# Side-chain swaps in a minibinder against a thiamine-binding protein

## The starting design

The starting design was a 70-residue, three-helix minibinder against a thiamine-binding protein from Spirochaetota.

Target sequence: MQVKSSCAIQVVPIGIEDKSNMYEFIDFAINIIKESNLKYLVTPFETVIEGNLVEILALIEKVNDTLLKKGLKTICMNIKLWSGDIGTIEEKLEKYT

Starting binder sequence: SEERQRREVRELIEEAREIIEELEARGGDSPRAQYYIAGFRQMIRELRENPLEVIIDKYKVALYNYKRLN

Co-folded model of the target and the binder:
Amino acid sequence: MQVKSSCAIQVVPIGIEDKSNMYEFIDFAINIIKESNLKYLVTPFETVIEGNLVEILALIEKVNDTLLKKGLKTICMNIKLWSGDIGTIEEKLEKYT
Amino acid sequence: SEERQRREVRELIEEAREIIEELEARGGDSPRAQYYIAGFRQMIRELRENPLEVIIDKYKVALYNYKRLN
Repeated sequence: MQVKSSCAIQVVPIGIEDKSNMYEFIDFAINIIKESNLKYLVTPFETVIEGNLVEILALIEKVNDTLLKKGLKTICMNIKLWSGDIGTIEEKLEKYT
Repeated sequence: SEERQRREVRELIEEAREIIEELEARGGDSPRAQYYIAGFRQMIRELRENPLEVIIDKYKVALYNYKRLN
């Protein structure tokens, strides 16, 4: 059963000395999220994603698998999930405007 | 390796301090500015207390994203 959920994810490529190479992985991860058509917001410390739980978990898996296939050796993902009666991204943005 | 790590931590902390100072100088009372200031203050605290590679890399990501957003 699908549930409305919100995810705060931080994708961290680990152990990349070359800044340009590290940045390419970060940009690629953000682009995967952008192309998912789920509602999202990028901040310096996390990316917030809204959707049902199945959609969010599939997106996380896609980011993980795609980055590893592109040659990333180690990835850390910090993930927080909320489900149920939660605020929306719009309500959270109102707090920050 | 250990000296390089200490240097990287020092550089990250200094960048965070500069960002906080700039945000405060622009009138850091908006919710967005307060969110950034709190996040960068936590960055400084965590880097001082727990400078593991994963923590350092986490904050390299944060700085890159801040720059691309601002």

All structures and binding effects described here were computed, not measured.

The binder's third helix supplied most of the interface. Its K58, V61 and Y64 lay along the target's V12, Y23 and I26, with Y64 and R68 reaching the target's D27. Binder residues A62, N65, Y66 and L69 covered the target's stretch from V42 to F45. From the second helix, Y35, Y36 and F40 met that same stretch, while P31, R32 and Y35 rested against the target's Y96.

Each mutant was built on the running best, initially this design, and compared with it.

## Y64F

With the Y64F swap, binding was expected to fall sharply relative to the running best. The binder's tyrosine had lain against Y23, I26 and D27 on a target helix and hydrogen-bonded to D27. Phenylalanine keeps the ring but lacks the hydroxyl, and the mutant yielded no reliable pose. The hydrogen bond probably helped fix the ring in place.

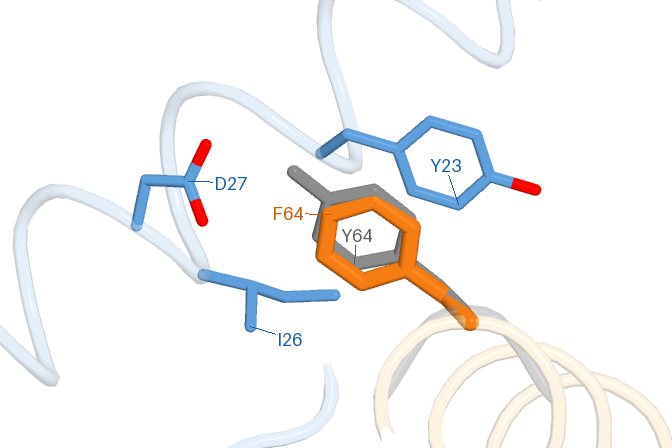
Y64F beside the target's Y23, I26 and D27, with the old side chain gray, the new one orange and target residues blue. The close-ups each come from a single predicted structure, whose polar contacts are dashed; the text goes by what most predictions agree on, which may be fewer bonds.

## A62V

The A62V mutant's affinity was estimated to be higher than that of the running best. Alanine, in the third helix, had touched only the target's F45, whereas valine also reached P44. Its added methyl groups plausibly filled spare room against this nonpolar loop. The swap was carried forward.

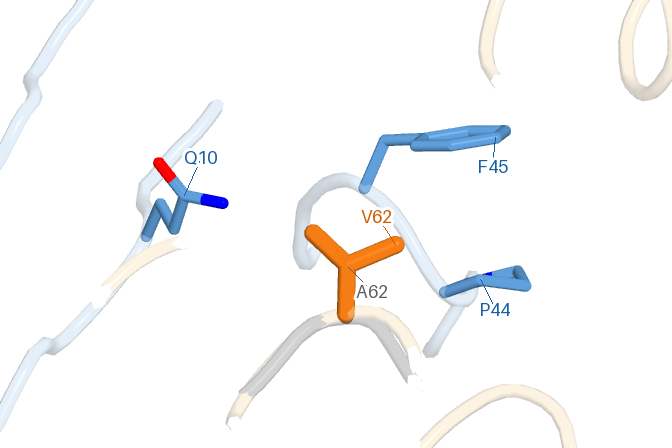
A62V with the target's Q10, P44 and F45.

## K58E

In simulations of the complex, K58E was predicted to bind less favorably than the running best. The third-helix lysine had rested on Q10 and V12 of a target strand. Glutamate kept V12 and hydrogen-bonded to the target's N78, but let go of Q10. In this setting, the new bond apparently did not repay the loss.

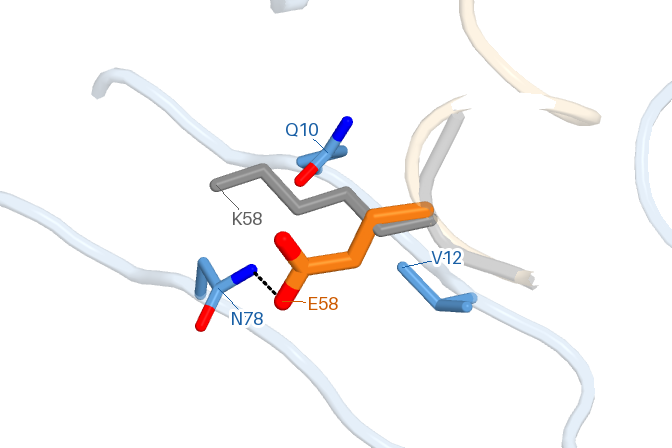
K58E with the target's Q10, V12 and N78.

## F40L + Y64L

Once F40L + Y64L was introduced, binding was expected to drop far below that of the running best. The binder's F40, in the second helix, had leaned on the target's F45, and Y64 had engaged Y23, I26 and D27. With both rings replaced by leucine, no pose could be trusted. The result matched the earlier cost of removing the Y64 hydroxyl, though the share due to F40L was unknown.

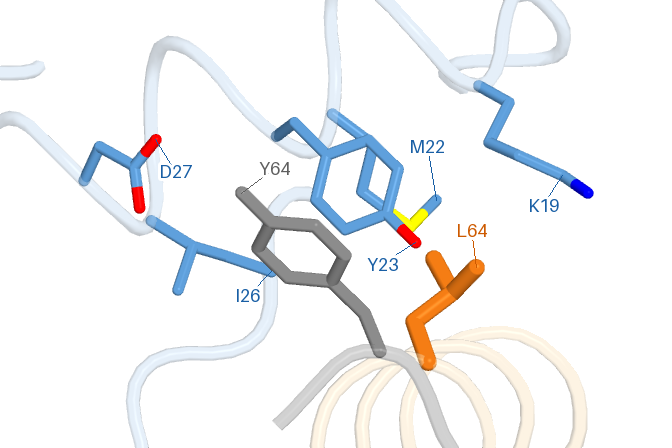
Y64L with the target's K19, M22, Y23, I26 and D27.

## L52D

Affinity for L52D was estimated to exceed that of the running best. Neither leucine nor aspartate at this binder loop position held a steady contact with the target. Elsewhere, the binder's E53 settled against the target's I14, while V54 left the target's C76 and a salt bridge from the binder's R4 to the target's E17 disappeared. These shifts did not explain the gain, although aspartate may suit an exposed loop better than leucine. L52D was kept.

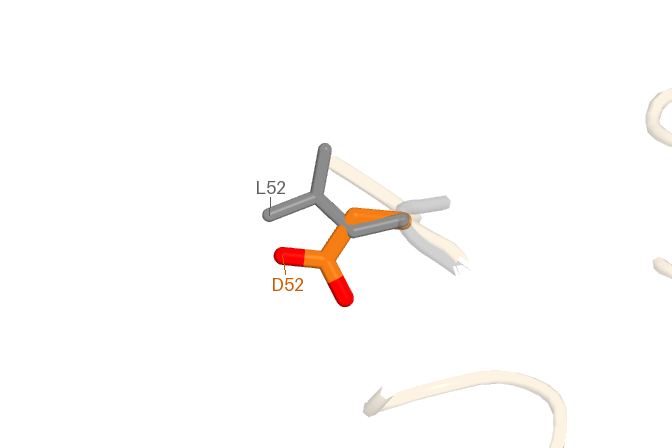
L52D, with no target residue near enough to be drawn.

## V62Y

In the modelled complex, V62Y was predicted to bind far less favorably than the running best. Valine had contacted both P44 and F45 of the target, but tyrosine kept only F45. The binder's K58 also slipped off the target's Q10, although the R4 salt bridge returned. Taken with A62V, this suggested a small space, with room for a branched side chain but not an aromatic ring.

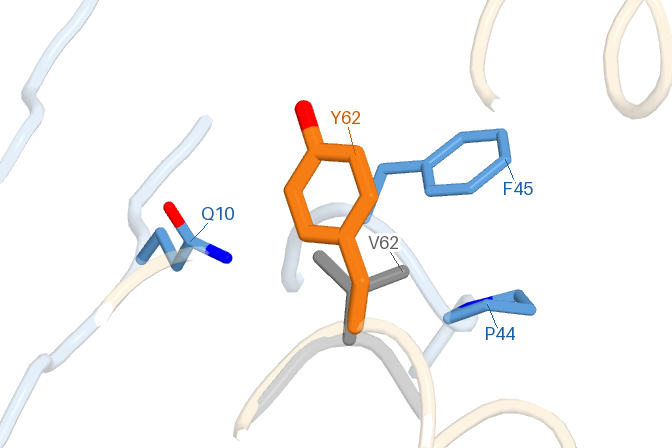
V62Y with the target's Q10, P44 and F45.

## Y35F + K58E

With Y35F + K58E, binding was expected to increase relative to the running best. The binder's Y35 had by then lost its initial hydrogen bond to the target's T43 and lay only against F45 and Y96. Phenylalanine touched all three. E58 again contacted the target's V12 and N78, and this time made a backbone hydrogen bond to Q10. The binder's E53 and V54 came away from the target's I14.

Both swaps were carried forward. Shedding an unpaired hydroxyl may have helped, but K58E had been tested alone only before L52D, so neither swap could take the credit.

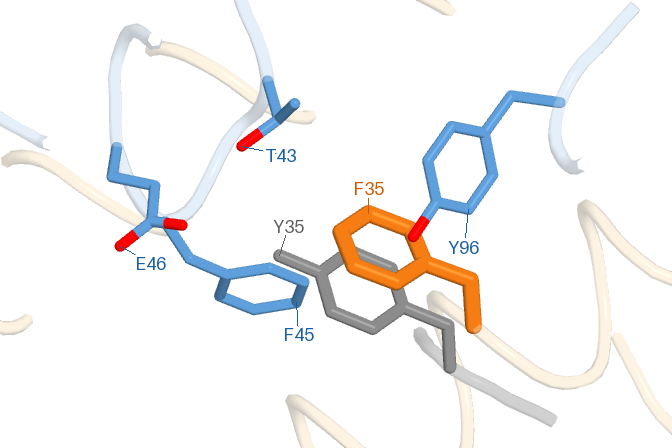
Y35F with the target's T43, F45, E46 and Y96.

## R68A + L69K

The estimated affinity of R68A + L69K was much lower than that of the running best. Near the end of the third helix, R68 had formed a salt bridge with the target's D27 and touched I30, despite lying near the target's positive K34. Alanine made no lasting contact. L69 had covered the target's V42, T43 and P44, of which lysine kept only V42.

Farther back, the binder's D57 traded the target's I14 and G15 for a salt bridge with K19, and K60 left the target's M22 and sat near that same positive K19. Losing the D27 salt bridge was a plausible cause, but was not isolated.

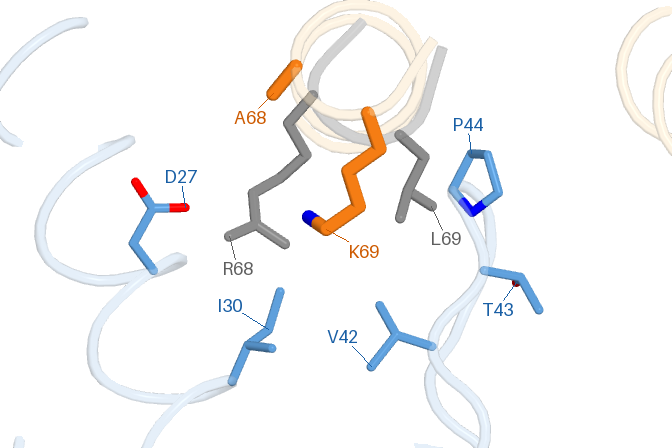
R68A + L69K with the target's D27, I30, V42, T43 and P44.

## K60I + L69D

In simulations, K60I + L69D was predicted to bind more favorably than the running best. Isoleucine preserved the lysine's contact with the target's M22, offering a nonpolar partner and removing a positive charge from the neighborhood of the target's K19. Aspartate only grazed the target's V42, giving up the leucine's hold on T43 and P44, so that packing appeared dispensable. Both swaps were retained, with their separate contributions unknown.

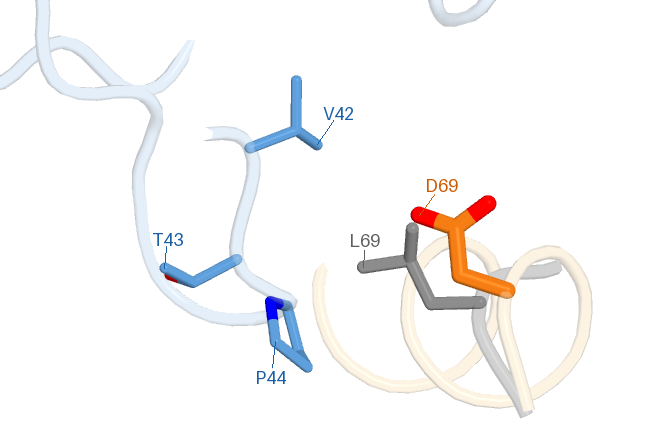
L69D with the target's V42, T43 and P44.

## F35L + V61R

Binding of F35L + V61R was expected to decrease steeply relative to the running best. The binder's F35 had spanned the target's T43, F45 and Y96, and V61 had nestled against V12 and I26. The mutant could not be placed with confidence. Forcing a long, charged arginine between nonpolar residues seemed the likelier problem, though the loss of the ring could have contributed.

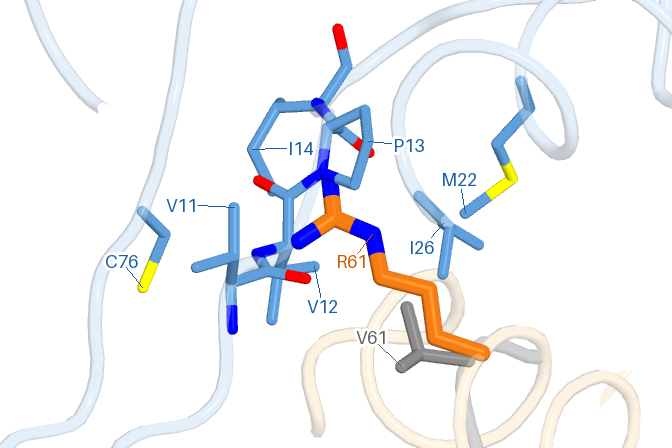
V61R, laid onto the earlier design's pose, with the target's V11, V12, P13, I14, M22, I26 and C76.

## F35H

The F35H mutant's affinity was estimated to be close to that of the running best. The smaller, more polar histidine merely brushed the target's F45, where phenylalanine had also reached T43 and Y96. That packing therefore seemed to add little. The running best kept F35.

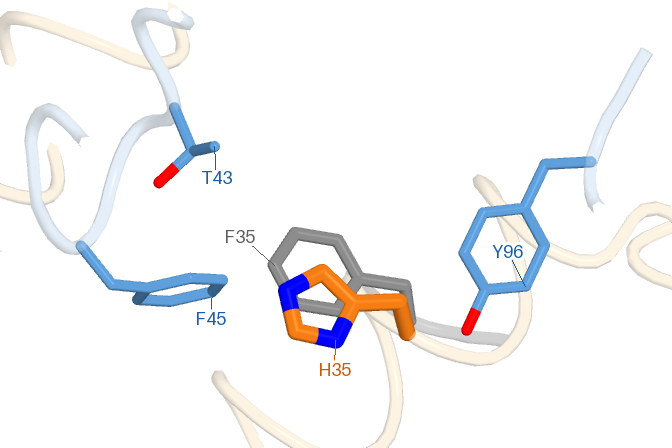
F35H with the target's T43, F45 and Y96.

## R4G + R32Q

In the computed complex, R4G + R32Q was predicted to bind about as favorably as the running best. Glycine in the first helix removed the salt bridge to the target's E17, and glutamine in the second ended a faint contact with the target's Y96. The binder's D57 also left the target's I14. Both arginines appeared peripheral, and the swaps were not adopted.

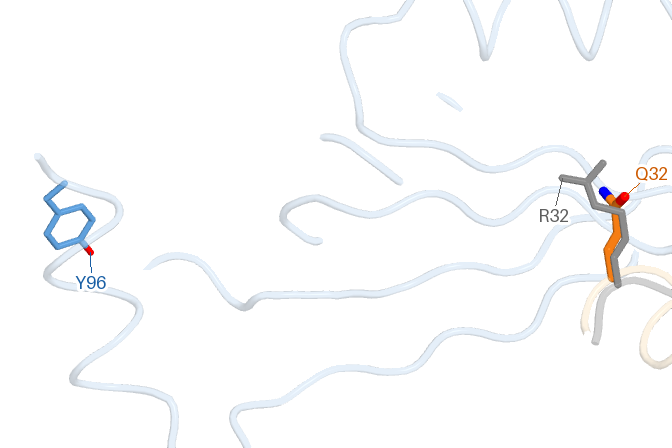
R32Q with the target's Y96.

## I60A + D69K

With I60A + D69K, binding was expected to fall far below that of the running best. Alanine only skimmed the target's K19 and M22, where isoleucine had sat firmly on M22. Lysine lost the aspartate's light touch on the target's V42. Reduced nonpolar cover of M22 could explain this, but so could the charge reversal, since both mutants with lysine at binder position 69 fared badly.

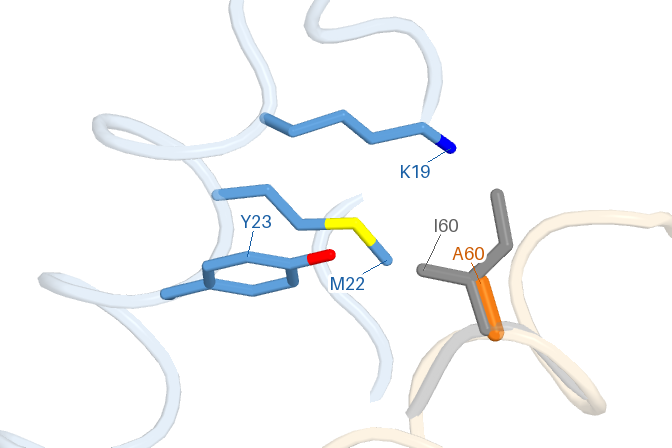
I60A with the target's K19, M22 and Y23.

## R32L + F40M

Affinity for R32L + F40M was estimated to be near that of the running best. Leucine gave up the arginine's marginal contact with the target's Y96, while methionine took over the phenylalanine's place against the target's F45. A flexible nonpolar side chain apparently served as well as a ring there. Neither swap was carried forward.

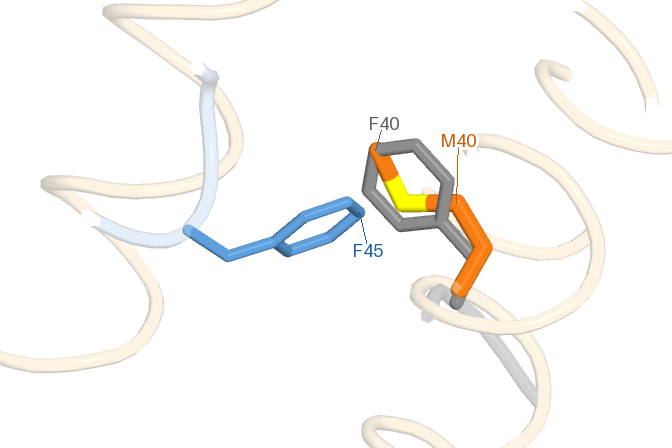
F40M with the target's F45.

## D57M

In simulations, D57M was predicted to bind less favorably than the running best. Early in the third helix, aspartate had touched the target's I14 and M22, hydrogen-bonded to the G15 backbone and formed a salt bridge with K19. Methionine kept only M22. New links arose from the binder's E8, P31 and N65 to the target's K19, K95 and P44 backbone, respectively, but seemingly could not replace a well-placed carboxylate.

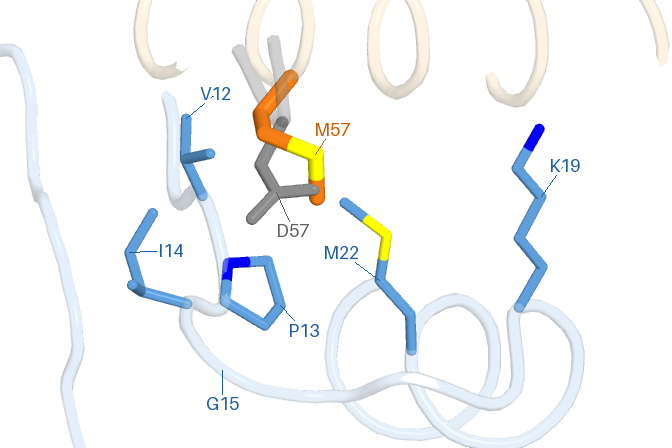
D57M with the target's V12, P13, I14, G15, K19 and M22.

## V61L

With V61L, binding was expected to decrease relative to the running best. Leucine kept the valine's contacts with the target's V12 and I26 and added M22 and Y23. The binder's I60 also reached Y23, and N65 bonded to the target's P44 backbone. However, the binder's D57 lost the target's I14 and G15, and Y64 lost I26. The larger side chain probably nudged the helix away from more valuable contacts, so V61 stayed.

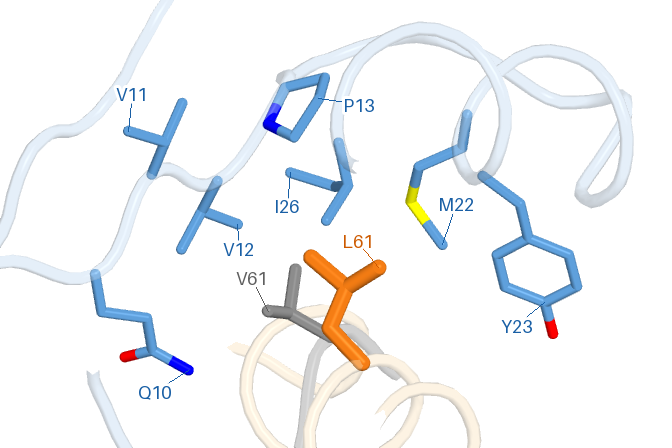
V61L with the target's Q10, V11, V12, P13, M22, Y23 and I26.

## The best design

The overall best carried Y35F + L52D + K58E + K60I + A62V + L69D. It was predicted to bind far better than the starting design, with a confidently modelled interface.

Final binder sequence: SEERQRREVRELIEEAREIIEELEARGGDSPRAQFYIAGFRQMIRELRENPDEVIIDEYIVVLYNYKRDN

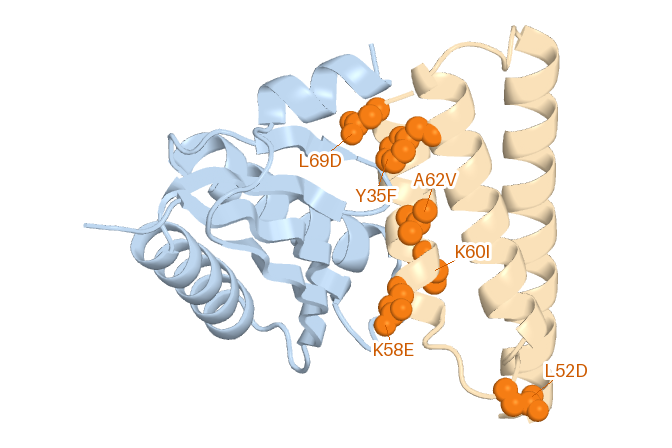
The whole final complex, with the target pale blue, the binder pale orange and side chains that differ from the start as orange spheres.

## What this target wants

The predictions favored an interface carried by the binder's third helix. They called for tyrosine at 64, hydrogen-bonded to the target's D27, and aspartate at 57, facing the target's G15 and K19. Compact valines suited position 61, against the target's V12 and I26, and position 62, against P44 and F45.

With less certainty, because the evidence came from paired swaps, they favored isoleucine at 60 on the target's M22, arginine at 68 beside D27, glutamate at 58 near Q10 and N78, and aspartate at 69. Aspartate also helped at binder loop position 52, without a steady target contact. Binder positions 4, 32, 35 and 40 tolerated some substitutions.

The predictions argued against extra bulk at binder positions 61 and 62, removing the Y64 hydroxyl or the D57 carboxylate and, more tentatively, shrinking position 60 or placing lysine at 69.